Interviewer: The target is an EsaB/YukD family protein from unclassified Bacillota, possibly just one domain of it: MKACQNVIVTLTIGDEQLDVELPAFLPVAEVNARVLEMLRALYPQVYGSCTAIRLYDQGAPIAESRTLASCGIWDGASLQGRAVLE

The starting binder is a nanobody, numbered sequentially along its chain: QVQLQESGGGLVQAGGSLRLSCAASGSLFHDNIMGWYRQAPGKQRELVAAIADGNIKIYANSVKGRFTISRDNAANTVYLQMNSLKPEDTAVYYCNVIEMGAGGSLEPYWGQGTQVTVSS

Computed backbone of the complex, before any changes:
């Protein structure tokens, strides 16, 4: 039994450090889109004009075709995010 | 129109637990973000936690490991389980729902708030 398991990570993006639960077994492209959607809704003055987000693990970009699980990203990881402006 | 009703606030001693609930009534589109904000006297309202479809959750760093957000989509209800409460958590807690409309528009709705008081 596995399934739609989340991982809990610290996401550093801009001036924020957030504790986030992300789906471990969805494509990272989908994860990035959903994180962006949440950031635009929660922080519209900061992220309202952003068109994408990129996630990084220790400076290396996390490939959007993979999953967090396949990249070895589990609970307690620290990820960095960079928002892309329009 | 969406109306939000919070419940579960109150007075609790430090180290204690409370569970907040917020039921949304009215017409609510399925593409939404539910969350909790709080405001202490003399401070700005701040995000505590939010939950979106796809089981993605965001927490403020100040509540890391102590608070858990969850939702019941069938009941249009969001919950905040608050454990290991500290006097610094004393605030009015507001339920929030953000509907994401066509074309990317955002329509926020707010509850009236519920007081949480944590005594030392």
């Amino acid at each position: 039994m596995k399934a739609c398991q989340n991982v809990i990570v610290t996401l550093t993006i801009g001036d924020e450090q957030l504790d986030v639960e992300l789906p471990a077994f969805l494509p990272v492209a989908e994860v990035n889109a959903r994180v962006l959607e949440m950031l635009r809704a929660l922080y519209p003055q900061v992220y309202g004009s952003c068109t994408a987000i990129r996630l990084y693990d220790q400076g290396a970009p996390i490939a959007e075709s993979r999953t967090l699980a396949s990249c070895g990203i589990w609970d307690g990881a620290s990820l960095q995010g960079r928002a892309v402006l329009e | 129109q969406v109306q939000l009703q919070e419940s579960g606030g109150g007075l609790v001693q430090a180290g204690g637990s409370l569970r907040l609930s917020c039921a949304a009534s009215g017409s609510l589109f399925h593409d939404n973000i539910m969350g909790w904000y709080r405001q202490a006297p003399g401070k700005q309202r701040e995000l505590v936690a939010a939950i979106a479809d796809g089981n993605i959750k965001i927490y403020a760093n100040s509540v890391k490991g102590r608070f858990t957000i969850s939702r019941d989509n069938a009941a249009n209800t969001v919950y905040l389980q608050m454990n290991s409460l500290k006097p610094e958590d004393t605030a009015v807690y507001y339920c929030n729902v953000i509907e994401m409309g066509a074309g990317g528009s955002l329509e926020p709705y707010w509850g009236q708030g519920t007081q949480v008081t944590v005594s030392s």

Designer: All structures and outcomes here are computed predictions, untested by experiment.

Interviewer: The first variant has I56K and Y59V, in CDR2. Ile56 packs against the target's Pro23, Arg34 and Met38, while Tyr59 lies against its Asp19 and Glu21, bonding backbone to backbone with Asp19. Is affinity expected to increase?

Designer: No, a large decrease is expected, and no reliable pose emerges. Lysine may be unwelcome beside the target's positive Arg34, but either edit could be responsible.

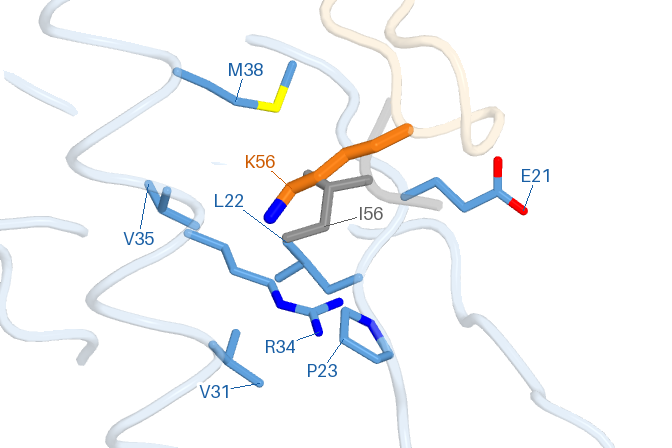
I56K near target Pro23, Arg34 and Met38, with the old side chain gray, the new one orange and target residues blue. The close-ups each come from a single predicted structure, whose polar contacts are dashed; a bond that most other predictions lack is treated as absent in the text.

Interviewer: Next come I58V, Y59W and L106F. Ile58 rests on the target's Leu18, Val20 and Met38, Tyr59 on its Asp19 and Glu21, and CDR3's Leu106 on its Ala41. Should these be avoided?

Designer: Together, yes: predicted binding drops sharply. All three keep their partners, and Phe106 adds the target's Arg40. Binder Lys64 gains a salt bridge to target Asp19, while binder Ala52 loses target Met38. Valine may underfill a hydrophobic patch, though the contacts don't settle the cause.

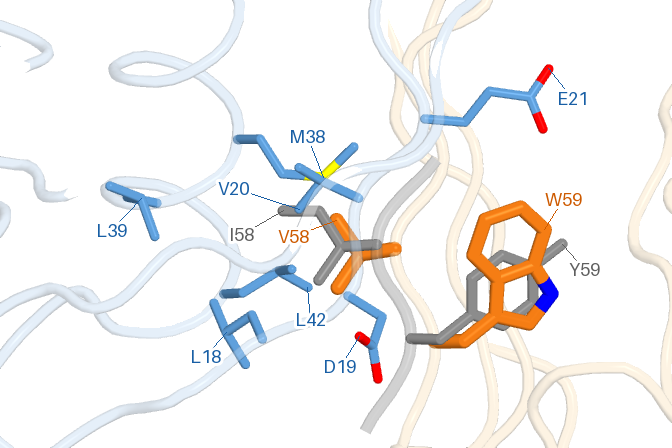
I58V and Y59W with target Leu18, Asp19, Val20, Glu21 and Met38.

Interviewer: CDR1's Ile33 packs on the target's Met38, which CDR2's Ile51 only grazes. Weaker or stronger with I33W and I51V?

Designer: Much weaker in the prediction, with no dependable pose. Tryptophan may be too bulky there, although I51V isn't ruled out.

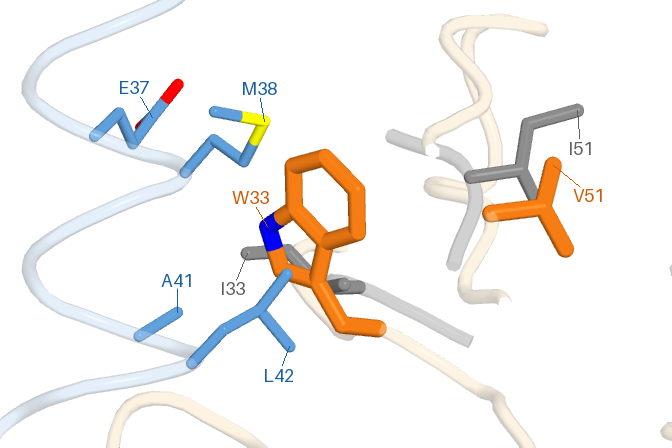
I33W and I51V with target Glu37, Met38, Ala41 and Leu42.

Interviewer: Take I56V, Y59F and I98Q. Ile56 touches the target's Pro23, Arg34 and Met38, Tyr59 its Asp19 and Glu21, and CDR3's Ile98 its Ala41. Is the interaction likely to be reinforced?

Designer: No, it is likely left as is, so the starting design stays. Val56 adds the target's Leu22, Phe59 keeps the backbone bond but leaves Glu21, and Gln98 still meets Ala41. Binder Asp31 also forms a salt bridge with target Arg34. With most contacts preserved, the edits seem tolerated.

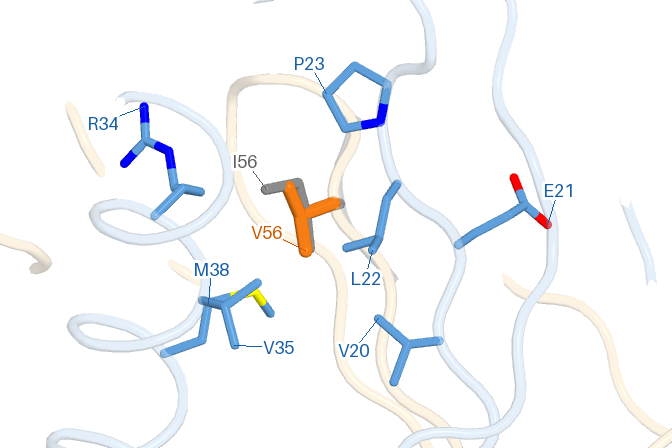
I56V with target Leu22, Pro23, Arg34 and Met38.

Interviewer: Are D31H and G101L bad news for binding? CDR1's Asp31 sits near the target's Glu37, and CDR3's Gly101 has no lasting target contact.

Designer: No, good news: predicted binding rises, and this becomes the running best. His31 hydrogen-bonds to Glu37, while Leu101 makes no stable contact. Replacing repulsion between acids with a hydrogen bond is a plausible reason, though neither edit appears alone.

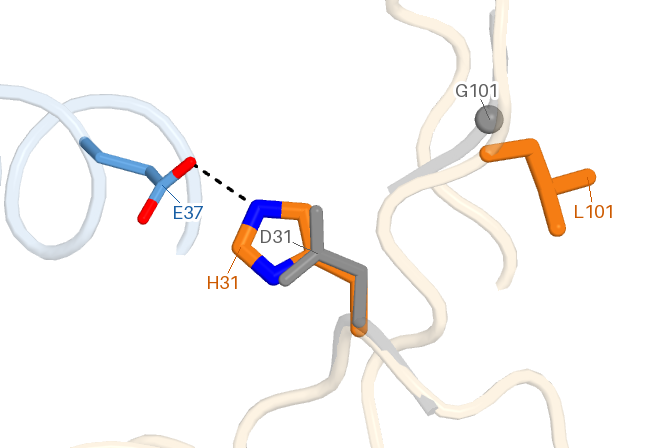
D31H and G101L with target Glu37.

Interviewer: CDR2's Gly54 just brushes the target's Arg34, and CDR3's Met100 packs on its Glu37. Are G54Y and M100F expected to increase affinity?

Designer: Yes, an increase is expected, and both join the running best. Tyr54 spreads across the target's Leu26, Glu30 and Arg34, and Phe100 stays on Glu37, though binder Ile56 loses a contact with target Leu22. The tyrosine ring probably helps by covering surface that glycine cannot reach, but Phe100 may contribute.

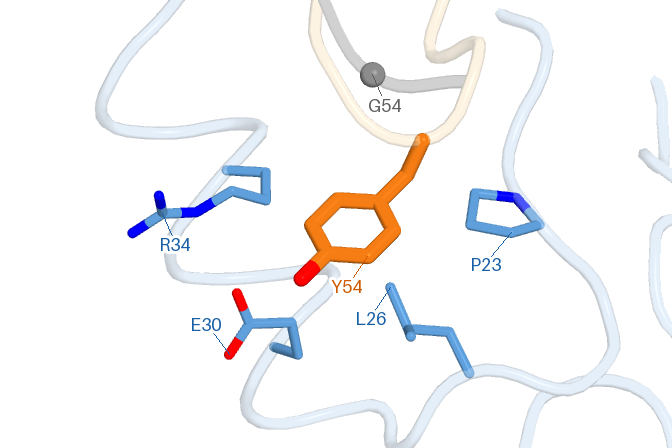
G54Y with target Leu26, Glu30 and Arg34.

Interviewer: Should I33E with Y54L be avoided? Ile33 lies on the target's Met38, and Tyr54 on its Leu26, Glu30 and Arg34.

Designer: Yes, modelled binding drops. Leu54 keeps those partners, and Glu33 touches the target's Met38 and Leu42. Placing a charge against such greasy side chains is probably costly.

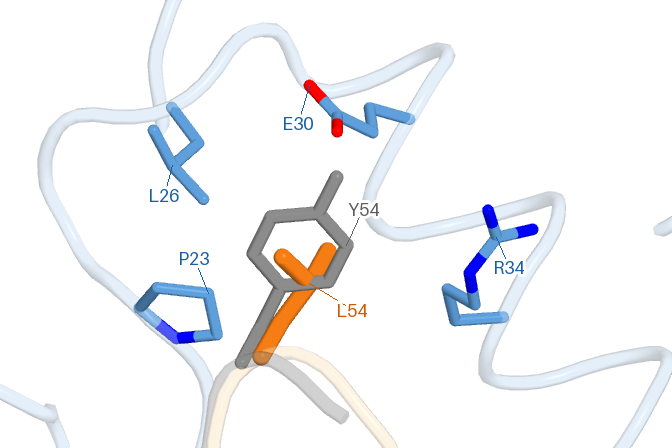
Y54L with target Leu26, Glu30 and Arg34.

Interviewer: Now Y54L comes with Y59F. Tyr54 covers the target's Leu26, Glu30 and Arg34, and Tyr59 pairs with its Asp19. Weaker or stronger?

Designer: Neither, by prediction, so the running best stands. Leu54 loses Arg34, while Phe59 keeps the backbone bond and picks up the target's Glu21. Leucine seems acceptable at 54, which points to I33E as the previous variant's problem.

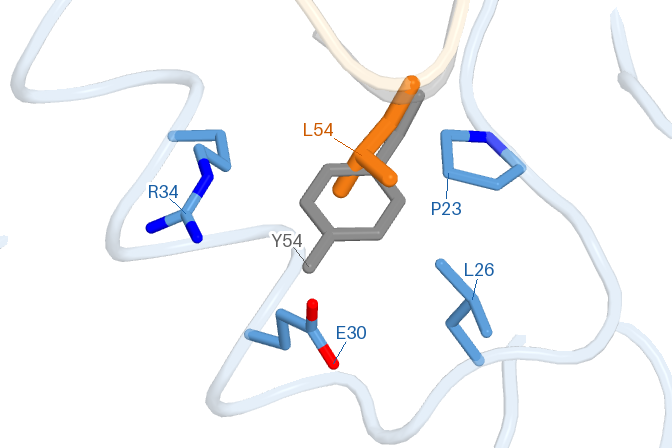
Y54L beside target Pro23, Leu26, Glu30 and Arg34.

Interviewer: His31 hydrogen-bonds to the target's Glu37, CDR2's Ala50 touches its Leu42, and Ile56 its Pro23, Arg34 and Met38. Are H31W, A50L and I56H likely to reinforce the interaction?

Designer: No, it is likely badly undermined, and the pose becomes uncertain. Larger side chains may crowd a snug interface, but I can't single one out.

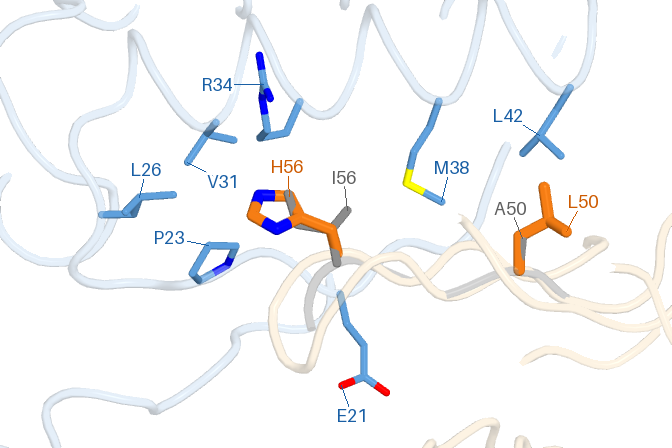
I56H and A50L, laid onto the earlier design's pose, with target Pro23, Arg34, Met38 and Leu42.

Interviewer: What about A50G, A52V and Y54I? Ala50 meets the target's Leu42, Ala52 its Met38, and Tyr54 its Leu26, Glu30 and Arg34. Bad news for binding?

Designer: Yes, predicted binding suffers greatly. Gly50 only skims the target's Met38 and Leu42, Val52 stays on Met38, and Ile54 has no steady partner. The binder's Ile33 and Tyr37 now reach target Leu42, the tyrosine bonding to its backbone. Perhaps valine's bulk shifts the binder, and the packing lost at 50 and 54 adds to the cost.

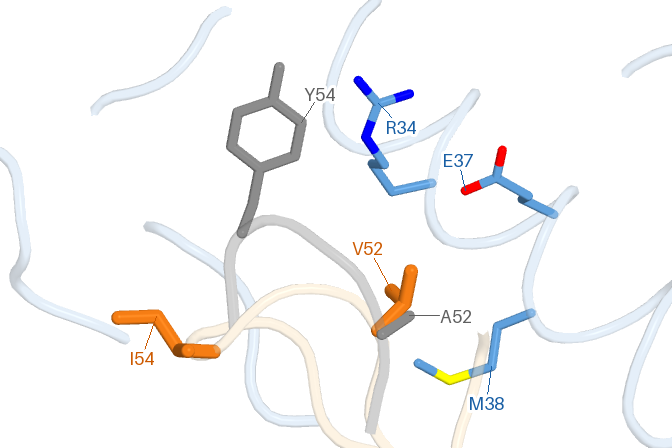
Y54I and A52V, with the old binder laid onto the new pose, near target Arg34, Glu37 and Met38.

Interviewer: Are Y54M and I58T expected to raise affinity? Tyr54 contacts the target's Leu26, Glu30 and Arg34, and Ile58 its Leu18, Val20 and Met38.

Designer: No, a large decrease is expected. Met54 keeps its partners, but Thr58 leaves Leu18 and Val20 and hydrogen-bonds to the target's Asp19 backbone. The binder's His31 loses its bond to target Glu37, its Lys57 a salt bridge to Glu21, and its Ala52 the contact with Met38, though its Ile56 regains Leu22. A small polar residue seems a poor match for this hydrophobic patch.

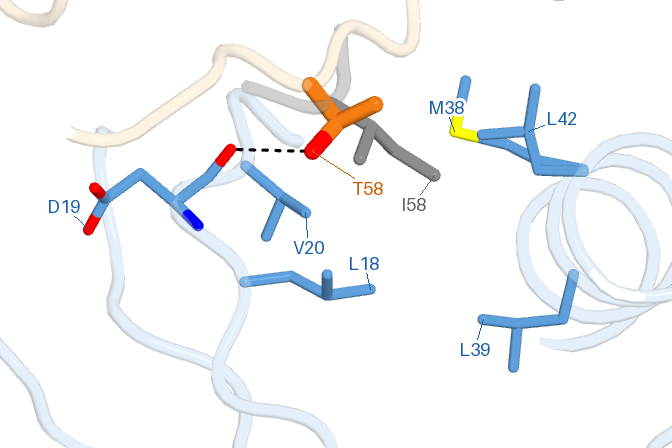
I58T with target Leu18, Asp19, Val20 and Met38.

Interviewer: Consider H31K, Y54I and N55T. His31 bonds to the target's Glu37, Tyr54 covers its Leu26, Glu30 and Arg34, and Asn55 has a backbone hydrogen bond to its Asn6. Should they be avoided?

Designer: As a set, yes: computed binding falls. Lys31 makes a salt bridge with Glu37 and Thr55 adds a bond to Asn6, but Ile54 retains only Arg34. Isoleucine, branched near the backbone, may cover that surface too poorly for the polar gains to compensate.

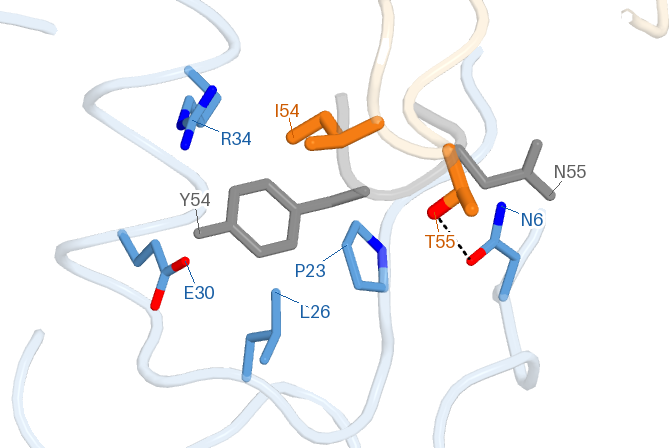
Y54I and N55T with target Asn6, Leu26, Glu30 and Arg34.

Interviewer: Ile33 sits against the target's Met38, and Phe100 against its Glu37. Weaker or stronger with I33V and F100L?

Designer: Neither, as modelled, and the edits aren't kept. Val33 touches the target's Met38 and Leu42, and Leu100 still meets Glu37. Somewhat smaller hydrophobic residues appear sufficient at both positions.

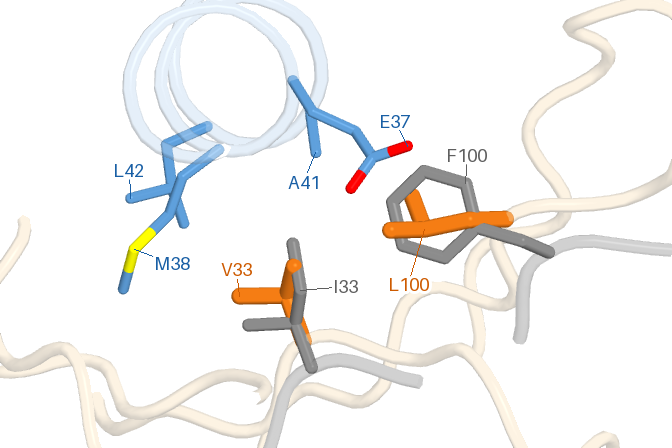
I33V and F100L with target Glu37, Met38 and Leu42.

Interviewer: Is Y54M with I58V likely to reinforce the interaction? Tyr54 rests on the target's Leu26, Glu30 and Arg34, and Ile58 on its Leu18, Val20 and Met38.

Designer: No, it is likely undermined. Met54 loses Glu30, while Val58 keeps its partners. Each variant that shrinks Ile58 has fared worse, suggesting its full volume matters, although other edits always accompany the change.

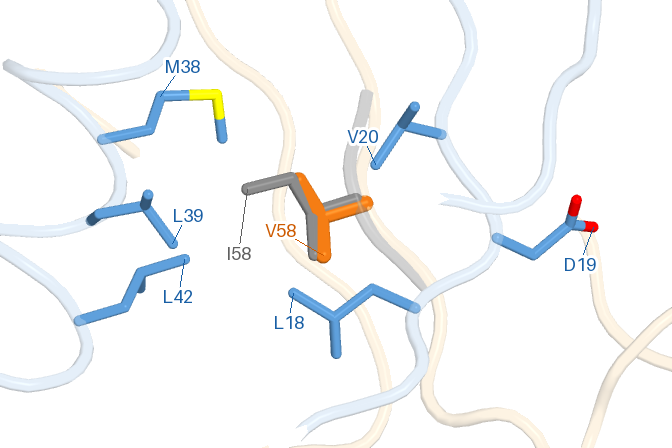
I58V with target Leu18, Val20 and Met38.

Interviewer: Ala52 packs on the target's Met38, while CDR1's Leu28 and CDR3's Glu99 make no stable target contact. Are L28V, A52G and E99N bad news?

Designer: No, predicted binding improves, making this the running best. Gly52 scarcely reaches Met38, and Val28 and Asn99 stay uninvolved. Binder Asp53 now packs on target Arg34, while binder Ile98 leaves target Ala41. Glycine may let CDR2 settle differently, or removing an acid may suit this acidic face, but the contacts give no clear explanation.

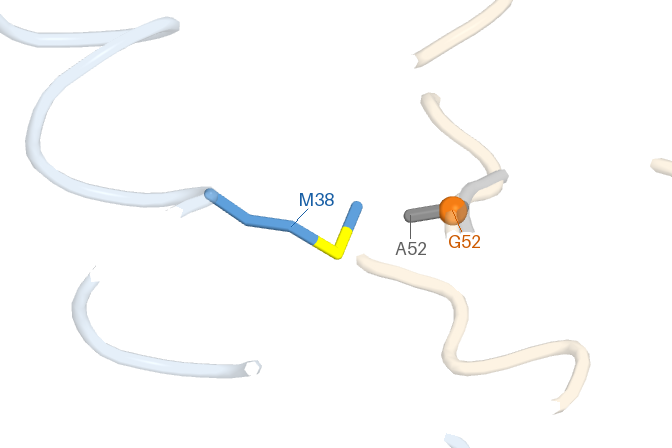
A52G with target Met38.

Interviewer: Are I33V and D53I expected to increase affinity? Ile33 touches the target's Met38, and Asp53 lies on its Arg34, near the like-charged Glu37.

Designer: No change is expected, so the running best stays. Val33 and Ile53 keep the same packing partners. Binder Tyr54 gains a hydrogen bond to target Glu30, while binder Tyr59 loses one to Glu21. Removing the acid may give up attraction to Arg34 along with repulsion from Glu37.

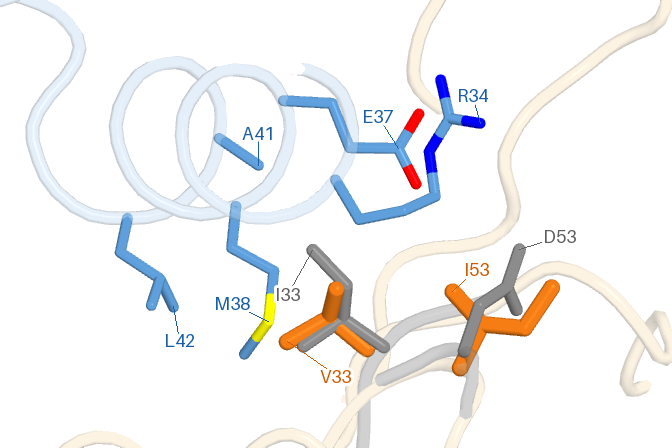
I33V and D53I with target Arg34, Glu37 and Met38.

Interviewer: Asn55 bonds to the target's Asn6, Tyr59 to its Asp19 and Glu21, and Phe100 packs on its Glu37. Should N55S, Y59R and F100L be avoided?

Designer: Not necessarily; they're predicted to be neutral, and aren't carried forward. Ser55 and Arg59 preserve the backbone bonds, and Leu100 stays on Glu37. Arg59 trades Glu21 for a salt bridge with Asp19. The binder's Lys64 bonds to target Thr10 and its Ile98 regains Ala41, while its His31 stops packing on Glu37. These exchanges seem to balance.

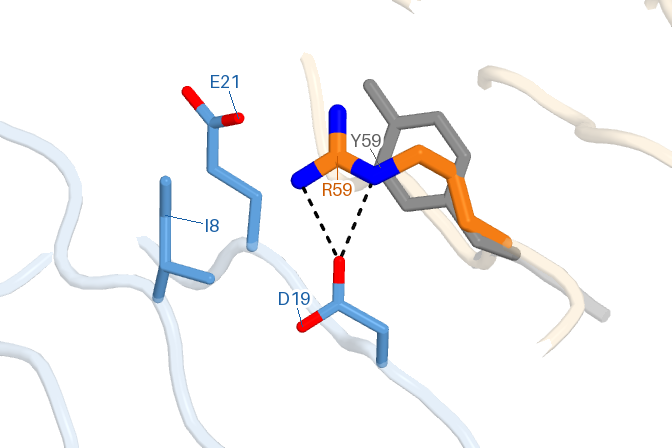
Y59R with target Ile8, Asp19 and Glu21.

Interviewer: Which design comes out best overall?

Designer: The one carrying L28V, D31H, A52G, G54Y, E99N, M100F and G101L. It is predicted to bind far better than the start, with a confidently modelled interface. Its sequence is: QVQLQESGGGLVQAGGSLRLSCAASGSVFHHNIMGWYRQAPGKQRELVAAIGDYNIKIYANSVKGRFTISRDNAANTVYLQMNSLKPEDTAVYYCNVINFLAGGSLEPYWGQGTQVTVSS

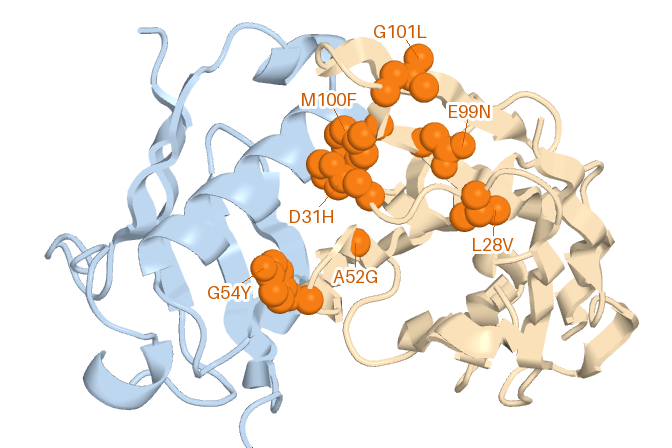
The final complex, with the target pale blue, the binder pale orange and side chains that differ from the start as orange spheres.

Interviewer: What does this target want from a binder?

Designer: The predictions favor a CDR2 that pairs with the target's strand, through backbone bonds from binder Lys57 to target Glu21 and from binder position 59 to target Asp19. Tyrosine, phenylalanine and arginine all seem workable at 59.

They also favor hydrophobic packing around the target's Met38, with isoleucine at binder position 58 and isoleucine or valine at 33 and 56. Binder Leu47 and Ala50 cover target Leu42, binder Leu106 covers target Ala41, and position 52 does best as glycine. Tyrosine, or perhaps leucine, at binder position 54 suits the target's Leu26, Glu30 and Arg34. Facing its Glu37, the preference is histidine at 31 and phenylalanine or leucine at 100.

The predictions argue against charge or great bulk at 33, lysine or histidine at 56, smaller residues at 58, larger ones at 50 or 52, and isoleucine at 54. Because the edits come in groups, these preferences remain inferences.